The target is a DUF7793 domain-containing protein from Leeia.

Target sequence: MRPRVWLGADGIVRVDHGNDPLITLEDIQWAVTRQQELADCPCPVIVFGSGRPSVPPEVKRYLSGPALCGVTSALAYVLEGWYLHHLFRLSLLYNRPQIPCFAFSNEPDAVAWLQRYLTPPARQAG

Starting binder: DKEEKLELLEYYYVKFLKEFAEIMEELSKEGDEEMLKEVESFALETLGAMLREIIRVRREMEEDD

The two are predicted to dock like this:
Amino acid sequence: MRPRVWLGADGIVRVDHGNDPLITLEDIQWAVTRQQELADCPCPVIVFGSGRPSVPPEVKRYLSGPALCGVTSALAYVLEGWYLHHLFRLSLLYNRPQIPCFAFSNEPDAVAWLQRYLTPPARQAG
Amino acid sequence: DKEEKLELLEYYYVKFLKEFAEIMEELSKEGDEEMLKEVESFALETLGAMLREIIRVRREMEEDD
Repeated sequence: MRPRVWLGADGIVRVDHGNDPLITLEDIQWAVTRQQELADCPCPVIVFGSGRPSVPPEVKRYLSGPALCGVTSALAYVLEGWYLHHLFRLSLLYNRPQIPCFAFSNEPDAVAWLQRYLTPPARQAG
Repeated sequence: DKEEKLELLEYYYVKFLKEFAEIMEELSKEGDEEMLKEVESFALETLGAMLREIIRVRREMEEDD
């Protein structure tokens, strides 16, 4: 099933696959295309993970390859539960991402971490 | 609620073990000893922690009845 993809008022693109998703390469590529339509890239992204997601190896390789360079400045995963965080980290250890990538237990923490990857408001000194 | 939590923990434990085995098989084919040691160390530490949590939850369920 295609994920929901939207640009938040904070400038962060959000991707939500729903509960217990079977994530396909086509779904990820579609989400990346939607991101590029919604935002000036590179931009930060939050991905929501809940329940028991299935992520095939080819999707892990795609996400850790060069496809996201220049598109996503940083990737935050909002994952519920210590175990899901460690499963995610195991996958990332082998399929190392080429962009900054971290997991969080809640959206506010992810947003806070992503602040450094946002374009500042138009106020400039001088 | 504890029964649902335990099922989820055991699901993640099995899934972690499967992914660990798959990655180890690939690393053995590639001959990347440095990465193999990194994955092995992280995975063994994590599996130990996961199992301890599963045991703790099972003990709590026995206390509830």

Every structure here is computed, and every effect on binding comes from a calculation rather than an experiment.

The first round makes three changes in the binder's first helix: Leu8Phe, Glu26Arg and Glu30Leu. Leu8 rests against the target's Arg52, while Glu26 grazes the target's Tyr94 and Glu30 hydrogen-bonds to it. With these changes, the binder is predicted to end up binding far worse, so the starting design remains the incumbent. The variant cannot be placed reliably on the target. Leucine cannot make Glu30's hydrogen bond, but any of the changes could be responsible.

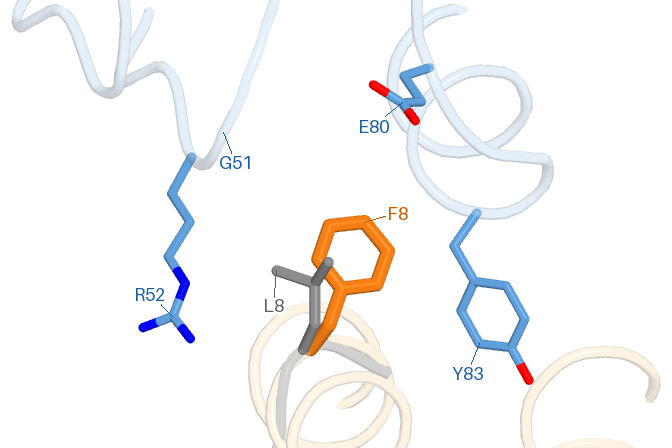
Leu8Phe overlaid on the incumbent's pose near Gly51, Arg52 and Tyr83, with the old side chain gray, the new one orange and target residues blue. Here and below, any dashes link polar atoms that lie close in one sampled model; the text follows the consensus of the predictions, so the two can differ.

Next comes Ile23Met, at a first-helix position that sits against the target's Leu90 and Tyr94. The computed verdict on binding is strongly unfavorable. No dependable binding arrangement emerges, so there are no new contacts to explain why such a modest hydrophobic swap costs so much in this sequence.

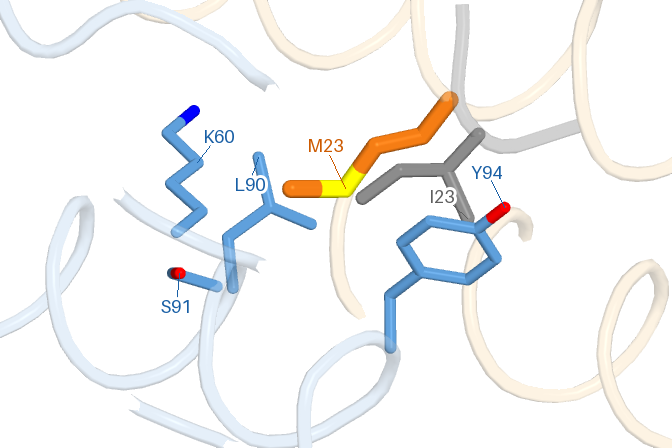
Ile23Met beside the target's Leu90, Ser91 and Tyr94.

Round three combines Glu19Arg in the first helix with Met50Asn and Glu53Ile in the second. Glu19 forms a salt bridge with the target's Lys60, hydrogen-bonds to its Ser91 and touches its Leu90. Met50 lies against the target's Trp82 and Tyr83, with a backbone hydrogen bond to the latter, which Glu53 also touches. The predicted result is a large loss relative to the incumbent, and the binder's position becomes uncertain. Arginine facing a lysine and a polar asparagine among aromatic rings are both plausible culprits.

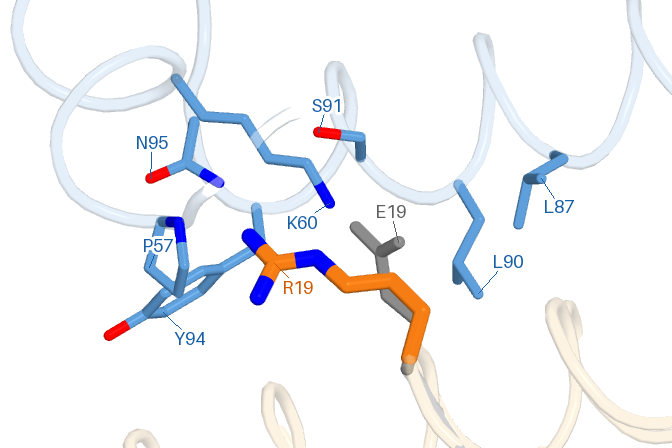
Glu19Arg overlaid on the incumbent's pose, near the target's Lys60, Leu90 and Ser91.

Tyr11Trp enlarges a first-helix ring that leans on Arg52, in a loop of the target. The binder is predicted to bind better, and this variant becomes the incumbent. Tryptophan keeps the same partner, and its broader ring probably offers more surface to the arginine's long, flat-tipped side chain.

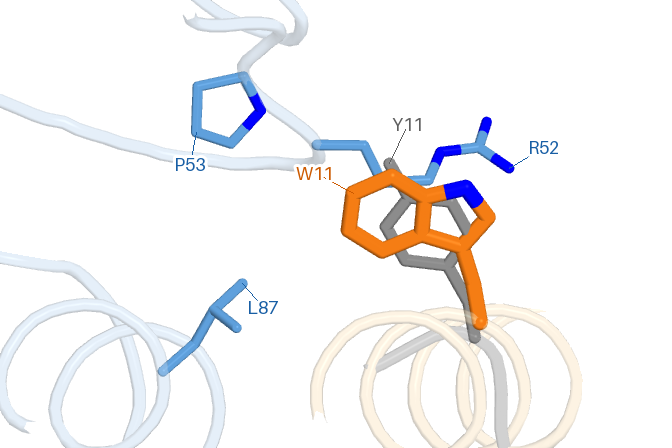
Tyr11Trp with the target's Arg52, Pro53 and Leu87.

Glu26Asp shortens the acidic side chain that skims the target's Tyr94. Here the modelled verdict is neutral, and the incumbent stays. Aspartate settles more firmly against the tyrosine, but this small contact apparently adds little.

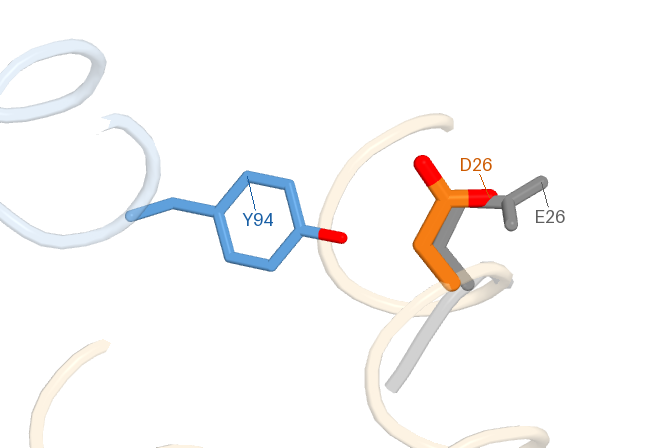
Glu26Asp next to the target's Tyr94.

Round six turns to the second helix with Met35Leu, Thr46Ser and Glu60Gln. Met35 brushes the target's Leu93 and Arg96, Thr46 touches its Trp82 and His86, and the binder's Glu60 has no lasting partner. The result is a predicted gain in binding, and all three changes carry forward.

Ser46 hydrogen-bonds to His86, while Leu35 lightly touches Leu93 and Tyr94, and Gln60 stays uninvolved. Nearby, the binder's Met50 picks up His86 and its Glu53 picks up Trp82. Losing threonine's methyl group may let the helix fit more closely, though serine's contribution is not isolated.

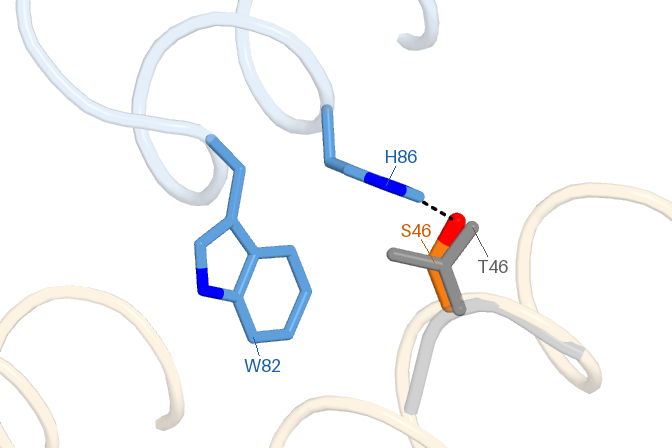
Thr46Ser alongside the target's Trp82 and His86.

Leu27Asp and Ala49Val follow, one in each helix. Leu27 lies against the target's Tyr94, and Ala49 against its Trp82. This time the binder is expected to bind worse, and the pair is dropped. Val49 still meets Trp82, but Asp27 loses hold of Tyr94, and the binder's Glu30 loses its contact and hydrogen bond with that ring too. Stripping hydrophobic cover from Tyr94 is a likely cause, although the bulkier valine may contribute.

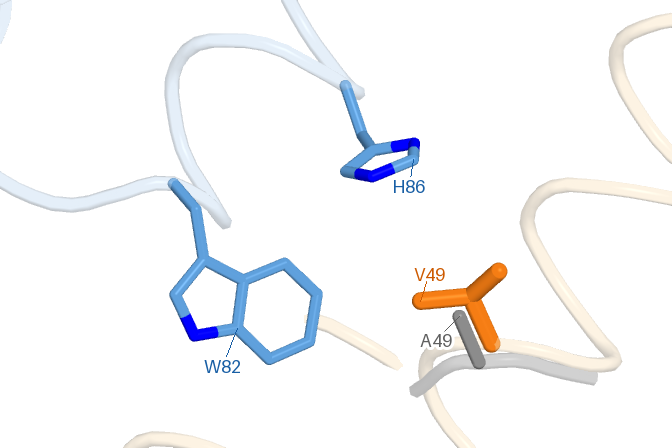
Ala49Val near the target's Trp82 and His86.

Glu53Lys reverses the charge of a second-helix residue touching the target's Trp82 and Tyr83. The predicted verdict is heavily unfavorable, with no trustworthy placement of the binder. Glu53 had no salt bridge to the target to lose, so the contacts leave this unexplained. The target carries many arginines and might disfavor added positive charge.

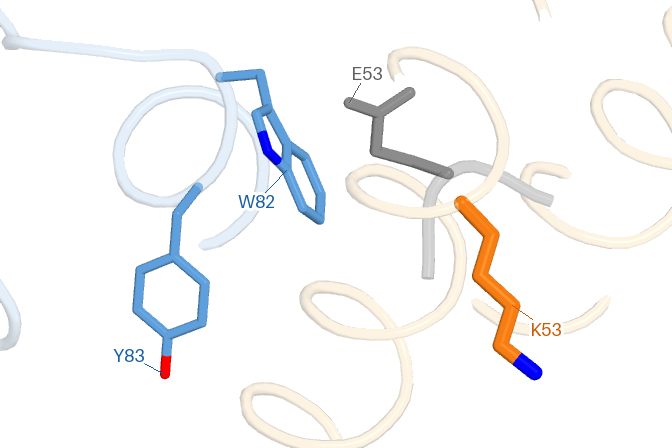
Glu53Lys by the target's Trp82 and Tyr83.

Round nine tries Leu8Glu, Leu9Tyr and Phe16Leu in the first helix. Leu8 touches the target's Arg52, Leu9 its Tyr83, and Phe16 spans its His86, Leu87 and Leu90. Modelled binding falls far below the incumbent's. Glu8 and Tyr9 keep the old partners, with no salt bridge appearing between Glu8 and Arg52, while Leu16 no longer reaches His86. The missing phenyl ring may matter, but it cannot be separated from the other changes.

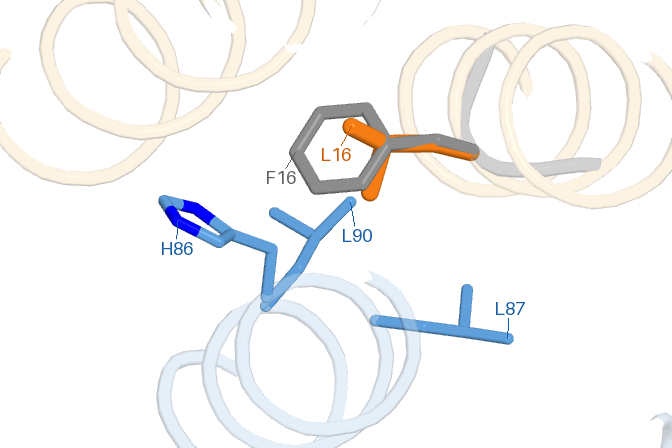
Phe16Leu among the target's His86, Leu87 and Leu90.

The tenth round pairs Tyr12Gly with Ile23Met. Tyr12, in the first helix, hydrogen-bonds to the backbone of the target's Gly51 and rests on its Tyr83 and Leu84, while Ile23 touches its Leu90 and Tyr94. The binder is predicted to end up binding better, and the pair enters the incumbent.

Gly12 only grazes Tyr83 and Leu87, and Met23 keeps isoleucine's partners. However, the binder's Leu8 gains Gly51 and Tyr83, and its Leu9 gains Trp82. Elsewhere, Glu19 slips off the target's Leu87, Glu26 loosens from Tyr94, and Glu30 loses its hydrogen bond there. Removing the bulky tyrosine probably lets the helix reseat itself. Since Ile23Met fared badly alone, its effect seems to depend on the surrounding sequence.

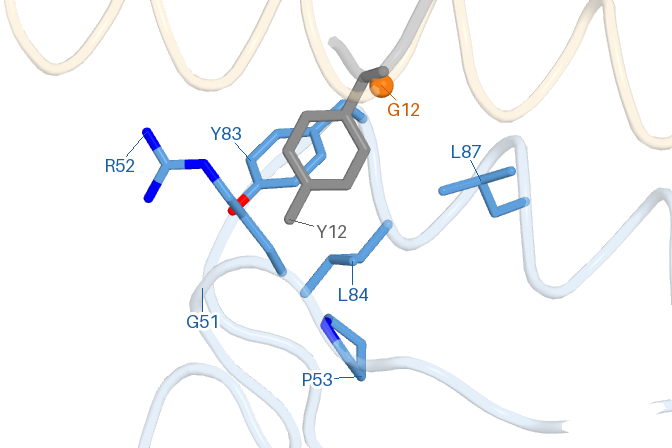
Tyr12Gly with the target's Gly51, Tyr83, Leu84 and Leu87.

Lys5Glu, Glu19Asp and Glu26Asp come next, all in the first helix. Lys5 has no regular partner, Glu19 pairs with the target's Lys60, and Glu26 just reaches its Tyr94. Predicted binding is about level, so the incumbent stands. Glu5 remains free, Asp19 keeps the salt bridge, and Asp26 hydrogen-bonds to Tyr94. The binder's Lys15 also comes close to the like-charged Lys60, which may offset any benefit.

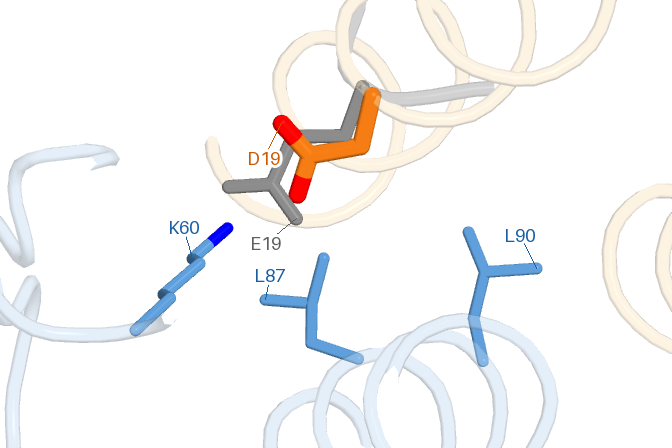
Glu19Asp near the target's Lys60, Leu87 and Leu90.

Trp11Phe shrinks a ring that by now touches the target's Arg52, Pro53, Tyr83 and Leu87. The calculation returns a large loss in binding. Phenylalanine holds on to Arg52 alone, and the binder's Leu9 loses Tyr83. Tryptophan's fused rings seem to bridge the target's loop and helix in a way that a single ring does not.

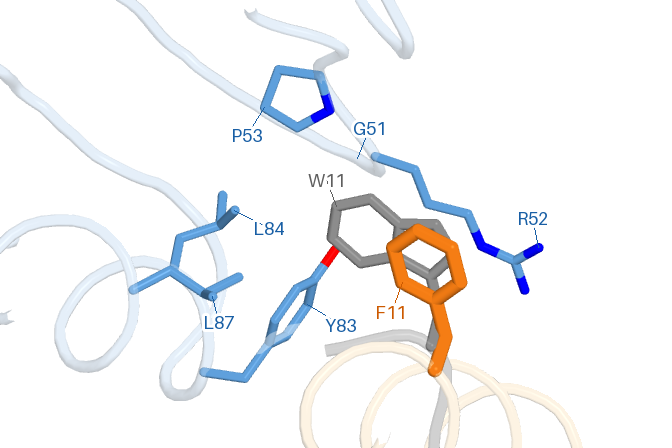
Trp11Phe amid the target's Arg52, Pro53, Tyr83 and Leu87.

With Phe16Ile, the change falls on the ring spanning the target's His86, Leu87 and Leu90. The binder is predicted to bind worse. Isoleucine retains only Leu87, while the binder's Leu9 loses Tyr83 and its Met50 trades His86 for Tyr83. As with leucine earlier, a smaller aliphatic side chain appears unable to cover this stretch of target helix.

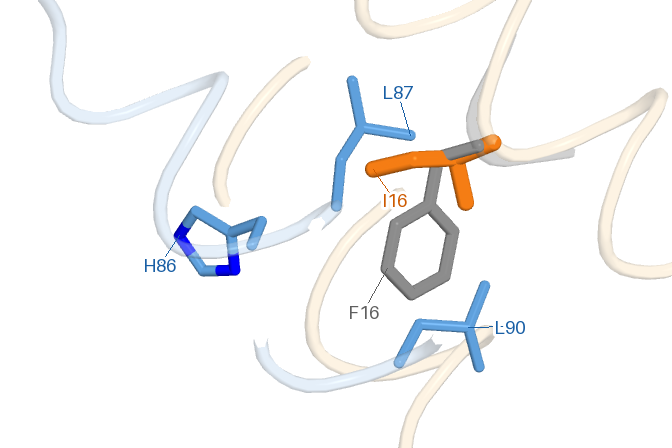
Phe16Ile against the target's His86, Leu87 and Leu90.

Round fourteen brings Lys15Ala, Phe20Leu and Met23Ile to the first helix. Lys15 touches the target's Leu87, Phe20 skims its Leu90, and Met23 meets its Leu90 and Tyr94. The computed verdict is neutral, and nothing carries forward. Ala15 and Ile23 keep those partners, and Leu20 sits more firmly on Leu90. The binder's Glu19 regains Leu90 and its hydrogen bond to Ser91, but Glu38 loses its salt bridge to the target's Arg96, so gains and losses may cancel.

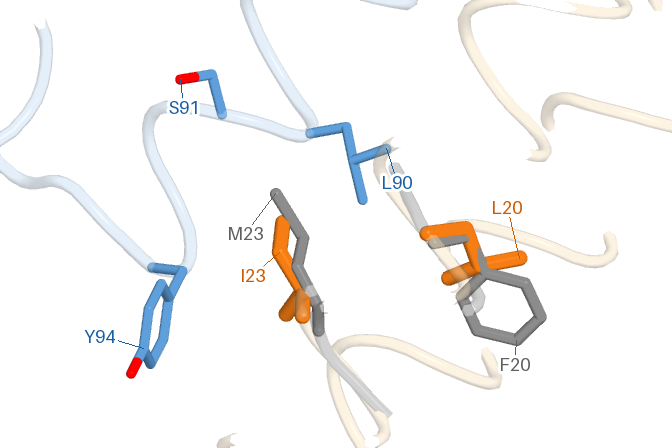
Met23Ile and Phe20Leu by the target's Leu90, Ser91 and Tyr94.

Glu19Asp and Glu53Lys are then tried together. Glu19 forms the salt bridge to the target's Lys60, and Glu53 now rests on its Trp82. The result is a steep predicted loss, and the model cannot settle on where the binder sits. Asp19 was tolerated in round eleven, whereas Lys53 was damaging alone, which makes the lysine the likelier cause.

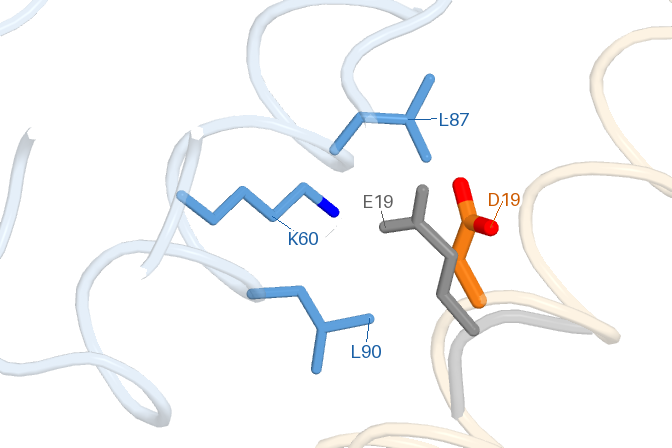
Glu19Asp overlaid on the incumbent's pose, near the target's Lys60, Leu87 and Leu90.

Lys15Ala and Met23Ile return, now with Glu53Gln. The old residues touch the target at Leu87, at Leu90 and Tyr94, and at Trp82, respectively. The binder is expected to bind about as well as before, and the incumbent stays. The replacements all keep their partners, and again Glu19 gains Leu90 and Ser91 while Glu38 loses its bridge to Arg96. That glutamine is tolerated suggests binder position 53 does not need a negative charge.

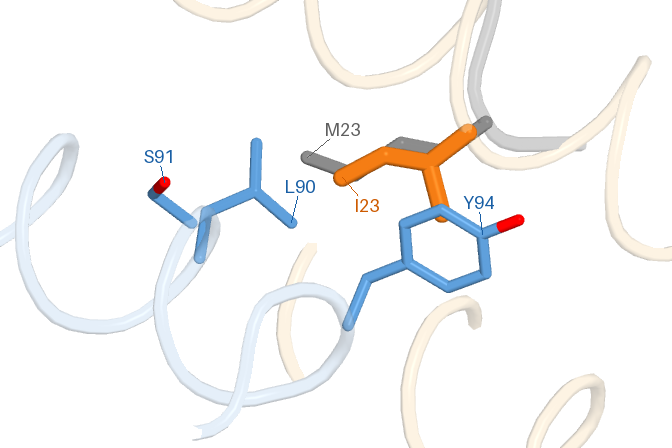
Met23Ile with the target's Leu90, Ser91 and Tyr94.

Glu38Arg and Ala49Ser both alter the second helix. Glu38 touches the target's Leu93 and forms the salt bridge with its Arg96, while Ala49 sits against its Trp82. The predicted verdict is sharply unfavorable, and no convincing complex forms. Setting arginine against arginine probably replaces attraction with repulsion, though a polar serine beside Trp82 may also hurt.

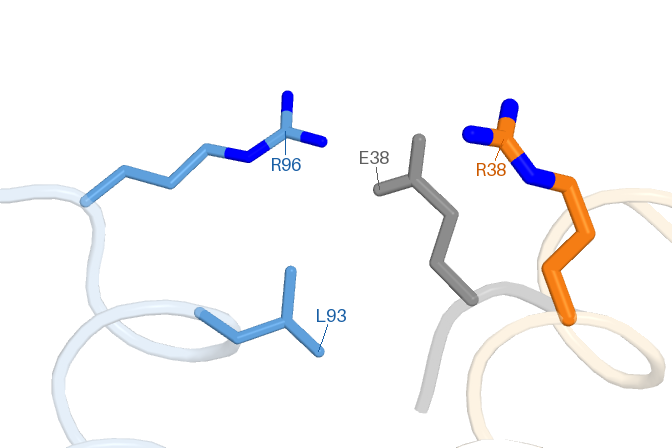
Glu38Arg overlaid on the incumbent's pose, near the target's Leu93 and Arg96.

The best design overall is the incumbent from round ten, carrying Tyr11Trp, Tyr12Gly, Ile23Met, Met35Leu, Thr46Ser and Glu60Gln. It is predicted to bind far better than the start, with a confidently modelled interface.

Final binder: DKEEKLELLEWGYVKFLKEFAEMMEELSKEGDEELLKEVESFALESLGAMLREIIRVRRQMEEDD

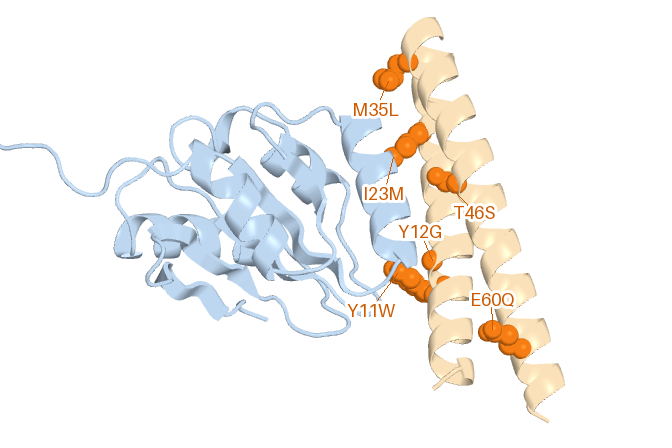
The final complex, with the target pale blue, the binder pale orange and side chains that differ from the start as orange spheres.

The predictions favor a binder that covers the target's largely hydrophobic face from Trp82 to Tyr94. The clearest preferences are tryptophan at binder position 11, linking the target's Arg52 and Pro53 to its Tyr83 and Leu87, and phenylalanine at 16, across its His86, Leu87 and Leu90. Glycine at 12 appears to make room for the binder's Leu8 and Leu9, though it was tested only alongside Met23.

Hydrophobic residues at 23 and 27 suit the target's Tyr94, with the choice of methionine or isoleucine at 23 depending on context. In the binder's second helix, Leu35, Val39 and Phe42 cover the target's Leu93, Ala49 and Met50 meet its Trp82, and a small hydroxyl side chain at 46 hydrogen-bonds to its His86. Acids at binder positions 19 and 38 complement the target's Lys60 and Arg96.

The predictions argue against smaller side chains at 11 or 16 and against lysine at 53. More tentatively, because these came with other changes, they also discourage arginine at 19 or 38, aspartate at 27, and replacing Ala49 or Met50.